Interviewer: What stands out at this site?

Designer: A proline, set in a helix among leucines and methionines, with lysines nearby. The target is an HPr domain-containing protein from Halobacillus, and the binder is a 72-residue miniprotein that faces it with two helices.

Interviewer: The target sequence is: MEVTRMEELSSYQLHLHQPLQTNQVMKLYKLVSKSNQNVYVHQNHLIADSGHLPKLMSFFLLMDINEPLVMIIDGEEVEQTFQEIESSWKDNIAEANCRRRYTDSIINSNSSIFV

The starting binder is: QSLEEKVVEVFEAADEAVKKIEEEGEDEDEEEEVEFNFNIMGVNFSLEGPFNAEQIIDFFMKQFNKLRSALQ

The predicted pose of the binder on its target:
Amino acid sequence: MEVTRMEELSSYQLHLHQPLQTNQVMKLYKLVSKSNQNVYVHQNHLIADSGHLPKLMSFFLLMDINEPLVMIIDGEEVEQTFQEIESSWKDNIAEANCRRRYTDSIINSNSSIFV
Amino acid sequence: QSLEEKVVEVFEAADEAVKKIEEEGEDEDEEEEVEFNFNIMGVNFSLEGPFNAEQIIDFFMKQFNKLRSALQ
């Protein structure tokens, strides 16, 4: 039993008023790649794991800027991670809202969760 | 082949080359002989010669930016 930190899962809805620049997408990839967190983005049928550069680049190329995207962060220090992402994307975000927040007890149960 | 699949293929190739350089080198400036030959909507992701990981990624990001601009 080596994991001592609380694991969280949070879902955020983001509205962008302009497309992200390539360096902003790359910063997300590098942040996730250096952490034990999983960050997923989706919009309708498009989904990407932010730790998988090919899918992440494809997602941000093909997403509809006029629709919100959903970001799901799973791991430790989820709010801190979201704050770093939000800061990096500050000039592109029109609105950001936390949709759902779950903790270890719910995530590890046999219960269905809505994200 | 969809546009999504073409982009994934290109970046899988780039990512694989970068990981190989990082696994085999003790120095992040280590160069690898690479050959990429991709074209998406007239944008060339073609690169040949010795490059290090940073150079490969920088090139692909530059070409991706051109692709994004072409879609707007």
């Amino acid at each position: 039993m080596e994991v001592t930190r609380m694991e969280e899962l949070s879902s955020y809805q983001l509205h962008l008023h302009q497309p992200l620049q390539t360096n902003q997408v790359m910063k997300l990839y590098k942040l996730v790649s250096k952490s034990n967190q999983n960050v997923y983005v989706h919009q309708n049928h498009l989904i990407a794991d932010s730790g998988h550069l090919p899918k992440l680049m494809s997602f941000f190329l093909l997403m509809d800027i006029n629709e919100p995207l959903v970001m799901i962060i799973d791991g430790e220090e989820v709010e801190q991670t979201f704050q770093e992402i939000e800061s990096s994307w500050k000039d592109n975000i029109a609105e950001a809202n936390c949709r759902r927040r779950y903790t270890d007890s719910i995530i590890n149960s046999n219960s269905s969760i809505f994200v | 082949q969809s546009l999504e699949e073409k982009v994934v293929e290109v970046f899988e190739a780039a990512d694989e080359a970068v990981k190989k350089i990082e696994e085999e080198g003790e120095d992040e400036d280590e160069e690898e002989e690479v050959e990429f030959n991709f074209n998406i909507m007239g944008v060339n992701f073609s690169l040949e010669g010795p490059f290090n990981a940073e150079q490969i990624i920088d090139f692909f990001m530059k070409q991706f930016n051109k692709l994004r601009s072409a879609l707007q």

What are the outcomes based on?

Designer: The structures and the changes in binding all come from computational prediction, with nothing measured at the bench. Each variant is compared with the working design, the best binder up to that point.

Interviewer: What does D to E at position 58, in the binder's second helix, do?

Designer: It is expected to leave affinity about the same. Neither acid keeps a steady contact with the target here, so the extra methylene seems to reach nothing useful. D58 stays.

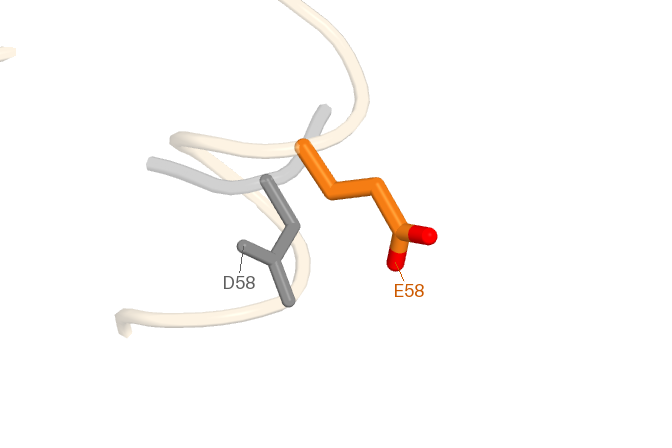
D to E at position 58, with the old side chain gray and the new one orange; target residues, blue in close-ups, are too distant to appear. These views use one predicted model apiece and draw its polar contacts as dashes; the discussion ignores those that don't recur across predictions.

Interviewer: And F to L at position 11, in the first helix?

Designer: That is expected to reduce affinity. The binder's F11 lies against the target's P54 and M57, and with leucine no reliable bound arrangement emerges. The broad ring probably covers this nonpolar patch better, and it is kept.

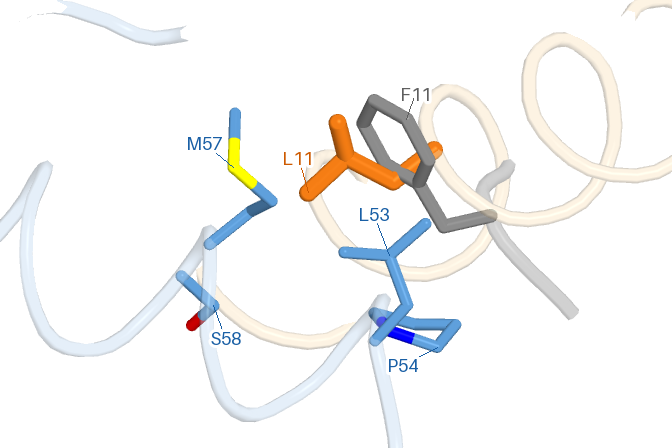
F to L at position 11, with target residues L53, P54, M57 and S58.

Interviewer: What about L to V at position 71, near the binder's C-terminus?

Designer: Little change in affinity is expected. Valine gives up the leucine's contact with the target's L61, while the binder's V18 picks up the target's L53. The two may offset each other, and L71 remains.

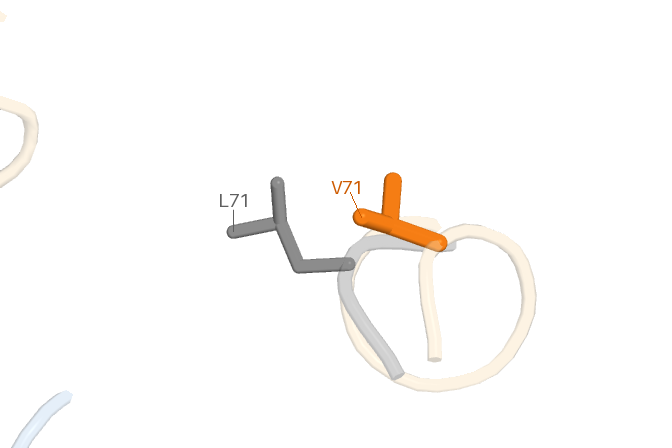
L to V at position 71, with the old binder laid onto the new pose and no target residue close enough to draw.

Interviewer: V to T at position 7, in the first helix?

Designer: Affinity is expected to hold steady. Threonine keeps valine's contact with the target's S58 and adds its L62, while the binder's E4 meets the target's L46. The similar branched shape probably explains the tolerance, but V7 is retained.

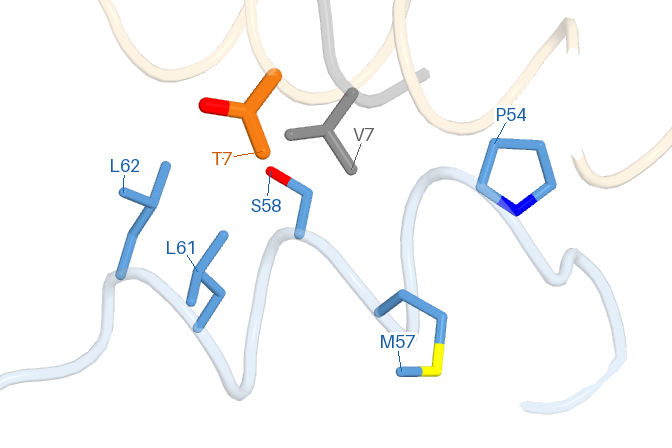
V to T at position 7, with target residues including S58, L61 and L62.

Interviewer: How does L to E at position 67, in the second helix, fare?

Designer: This variant is expected to bind about as well as the working design, which keeps its leucine. The acid loses touch with the target's L61, but the binder's E4, V7 and V18 gain contacts with the target's L46, L62 and L53, respectively, perhaps compensating.

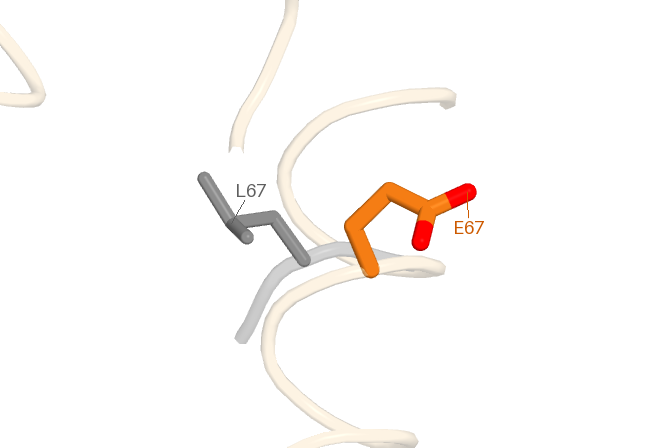
L to E at position 67, with the old binder laid onto the new pose and no target residue in range.

Interviewer: And D to P at position 15, midway along the first helix?

Designer: Proline is expected to reduce affinity, so D15 stays. The aspartate only grazes the target's Y29, yet the variant cannot be placed on the target with confidence. Proline lacks a backbone amide hydrogen and may distort the helix.

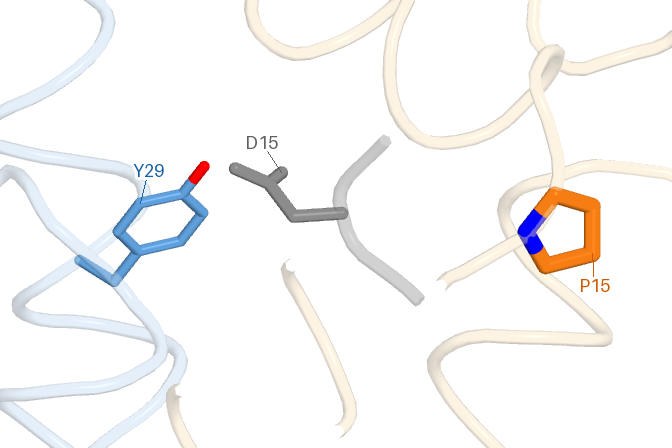
D to P at position 15, with the variant laid onto the earlier design's pose near the target's Y29.

Interviewer: What comes of N to S at position 65, in the second helix?

Designer: Reduced affinity is expected. The binder's N65 forms a hydrogen bond with the target's T22, and the serine variant has no dependable pose. Serine can make such bonds too, but may be too short here. Asparagine is kept.

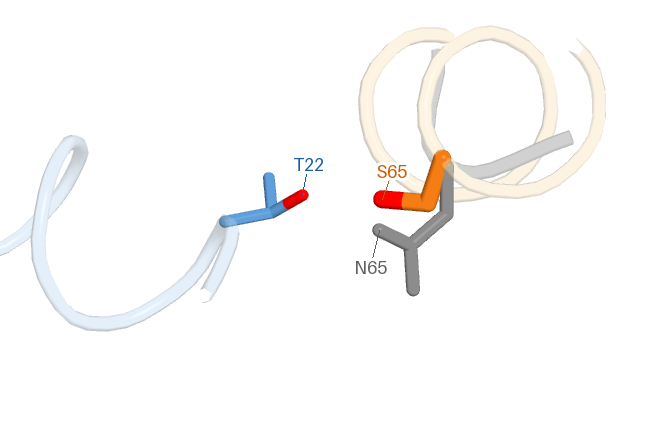
N to S at position 65, with the variant laid onto the earlier design's pose near the target's T22.

Interviewer: How about F to V at position 11?

Designer: It is expected to reduce affinity. As with leucine, replacing the ring that rests on the target's P54 and M57 leaves the binder's placement uncertain. Together the two variants suggest that being hydrophobic is not enough, and that size or flatness matters. F11 stays.

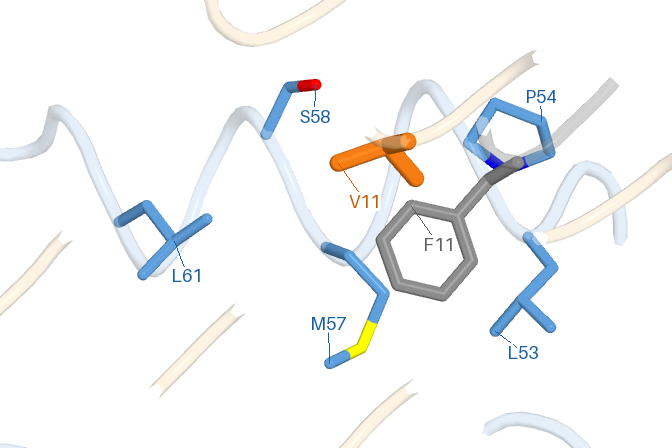
F to V at position 11, with target residues L53, P54, M57, S58 and L61.

Interviewer: And next door, E to Y at position 12?

Designer: This substitution is also expected to reduce affinity, and is dropped. The binder's E12 leans on the target's P54, whereas the tyrosine variant yields no trustworthy complex. Aromatic rings often pair well with proline, so the contacts leave this unexplained.

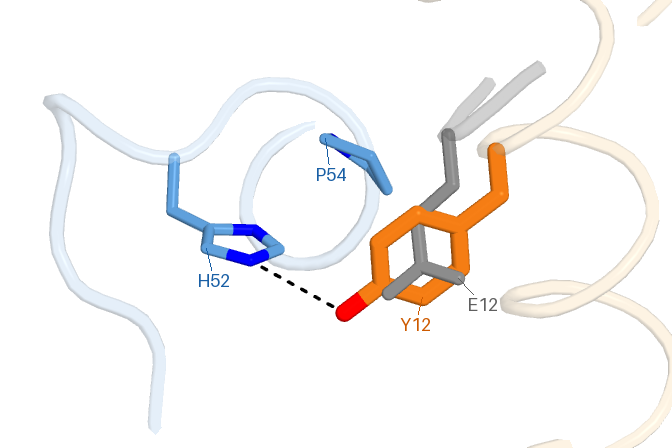
E to Y at position 12, with target residues H52 and P54.

Interviewer: What does V to I at position 8, in the first helix, do?

Designer: No real shift in affinity is expected. Valine sits against the target's P54 and K55, while isoleucine only brushes its P54 and S58. The added carbon apparently buys no closer fit, so the working design is still the starting one.

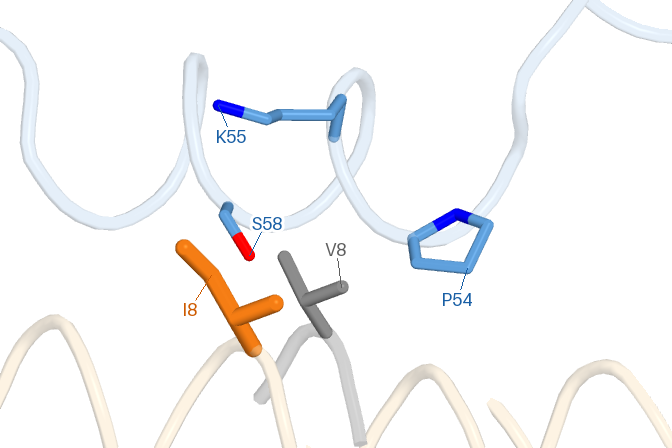
V to I at position 8, with target residues P54, K55 and S58.

Interviewer: And L to F at position 3, at the start of that helix?

Designer: That is expected to enhance affinity greatly, and the variant becomes the working design. Leucine touches the target's L61 and L62, and phenylalanine only L62. Elsewhere, the binder's E4 gains a hydrogen bond to the target's H45, and the binder's V8 loses the target's K55. The ring may seat this end of the helix more favorably on the nonpolar surface.

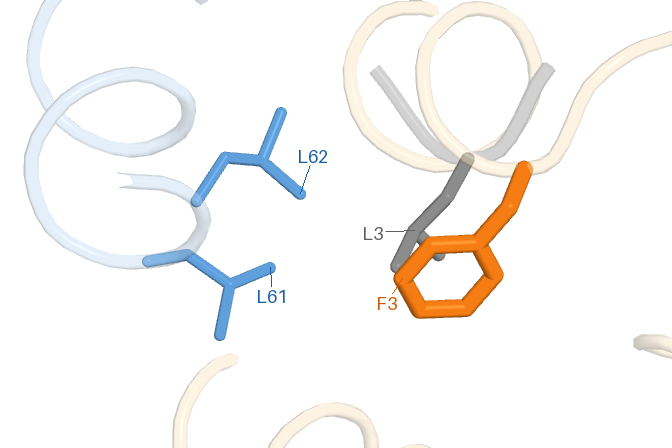
L to F at position 3, with target residues L61 and L62.

Interviewer: What about E to I at position 22, at the helix's other end?

Designer: Isoleucine is expected to reduce affinity, so E22 is retained. The new side chain settles against the target's Y29, which glutamate hardly reaches, so closer contact is no guarantee of improvement. A polar group may suit that tyrosine's hydroxyl better.

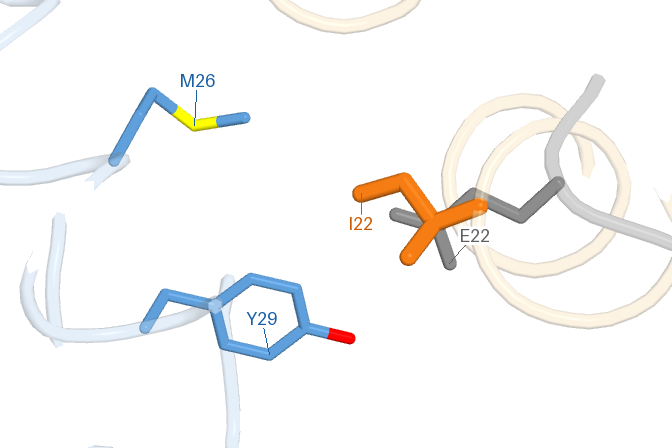
E to I at position 22, with target residues M26 and Y29.

Interviewer: How does F to M at position 3 compare?

Designer: It is expected to reduce affinity sharply. Without the ring against the target's L62, no convincing pose is found. Both leucine and methionine fall well short of phenylalanine, which suggests a preference for a broad, rigid side chain. F3 stays.

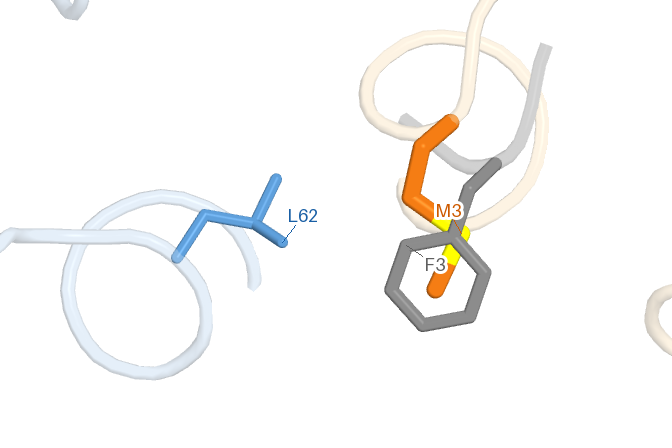
F to M at position 3, with the target's L62.

Interviewer: M to W at position 61, in the binder's second helix?

Designer: A large reduction in affinity is expected, and methionine is kept. Tryptophan preserves the contacts with the target's M57 and L61 and adds its F60, but the hydrogen bond from the binder's E4 to the target's H45 disappears. The bulky indole may shift the binder enough to disturb that distant pairing.

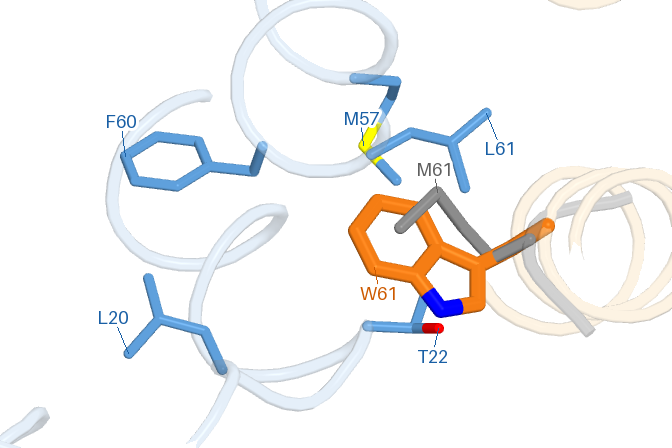
M to W at position 61, with target residues L20, T22, M57, F60 and L61.

Interviewer: What happens with V to L at position 8?

Designer: Leucine is expected to enhance affinity substantially, and joins F3 in the working design. Valine by now only skims the target's P54 and S58, while leucine nestles against its P54 and K55. The binder's E54 also meets the target's M26. Leucine branches farther from the backbone than valine or isoleucine, which may improve both reach and helix stability, although the isoleucine variant lacks F3 and is an imperfect comparison.

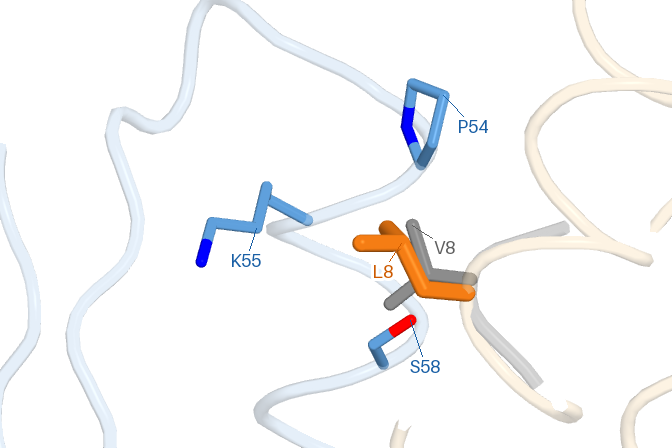
V to L at position 8, with target residues P54, K55 and S58.

Interviewer: And F to I at position 45, in the binder's second strand?

Designer: This is expected to enhance affinity, so it is carried forward. Neither side chain has a lasting contact with the target, and the contacts offer no explanation. An effect on the binder's own fold is possible, since isoleucine suits strands.

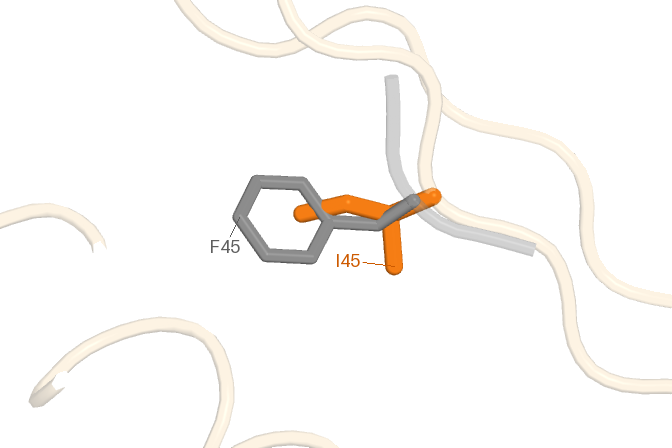
F to I at position 45, with no target residue near enough to show.

Interviewer: What about E to D at position 28, in a binder loop?

Designer: Expected affinity is essentially unchanged, and E28 remains. Either acid lies against the target's K30 and forms a salt bridge with it, so that pairing seems to tolerate both lengths.

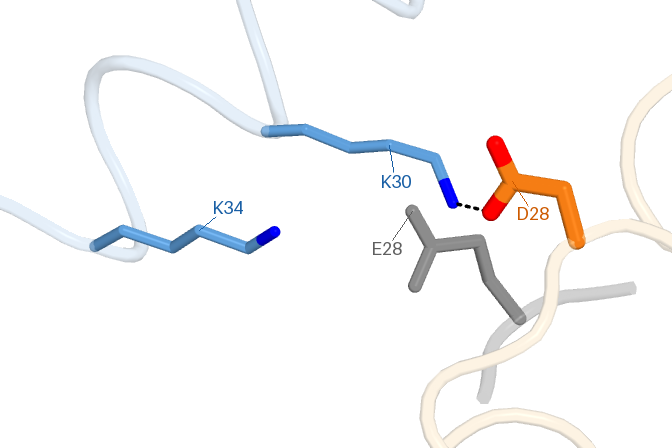
E to D at position 28, with target residues K30 and K34.

Interviewer: And D to V at position 15?

Designer: Valine is expected to reduce affinity markedly, so D15 stays. Aspartate now rests on the target's P54, and valine touches its L53 as well. The binder's F11 gains the target's S58, but the binder's I57 loses L53. Valine may crowd I57 away or, like proline, suit this stretch of helix poorly.

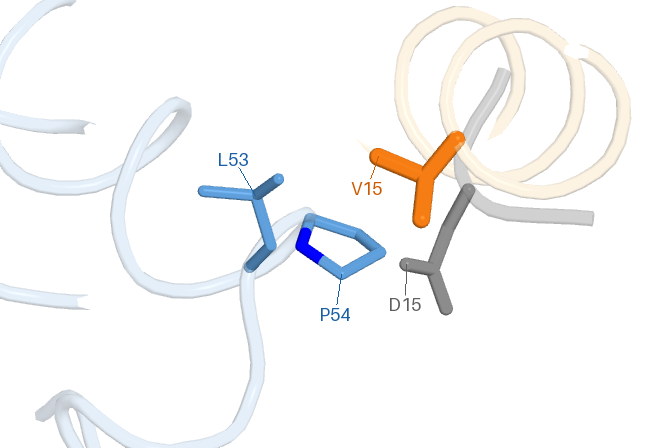
D to V at position 15, with target residues L53 and P54.

Interviewer: Which design is best overall?

Designer: The one combining L to F at position 3, V to L at position 8 and F to I at position 45. Its interface is modelled with confidence, and its expected affinity is far above that of the starting binder. Its sequence is: QSFEEKVLEVFEAADEAVKKIEEEGEDEDEEEEVEFNFNIMGVNISLEGPFNAEQIIDFFMKQFNKLRSALQ

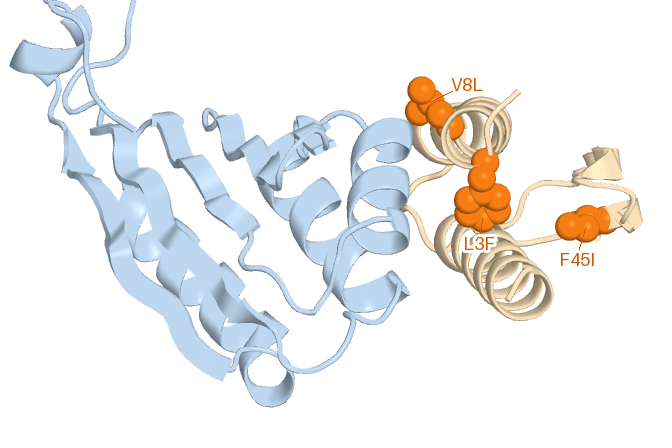
The whole final complex, with the target pale blue, the binder pale orange and the side chains that differ from the start as orange spheres.

Interviewer: So what does this target want from a binder?

Designer: The predictions favor a closely fitted hydrophobic face along the target's stretch from L53 to L62. On the binder's first helix, that means phenylalanine at 3 against the target's L62, leucine at 8 against its P54 and K55, and phenylalanine at 11 over its P54 and M57, with valine or threonine at 7. The second helix adds the binder's I57, M61 and F64, with flexible methionine preferred to tryptophan at 61.

Around that face, the final model places polar pairings: the binder's E4, E22 and D58 hydrogen-bond to the target's H45, Y29 and T22, the binder's R68 reaches the backbone of the target's L61, and an acid at 28 meets the target's K30. Asparagine is favored over serine at 65 in the starting binder, though it is absent from the final interface.

The predictions argue against replacing the binder's rings at 3 and 11 with smaller side chains, and against tyrosine at 12, proline or valine at 15 and isoleucine at 22. Extra hydrophobic contact alone is not enough, especially when it costs an existing contact elsewhere.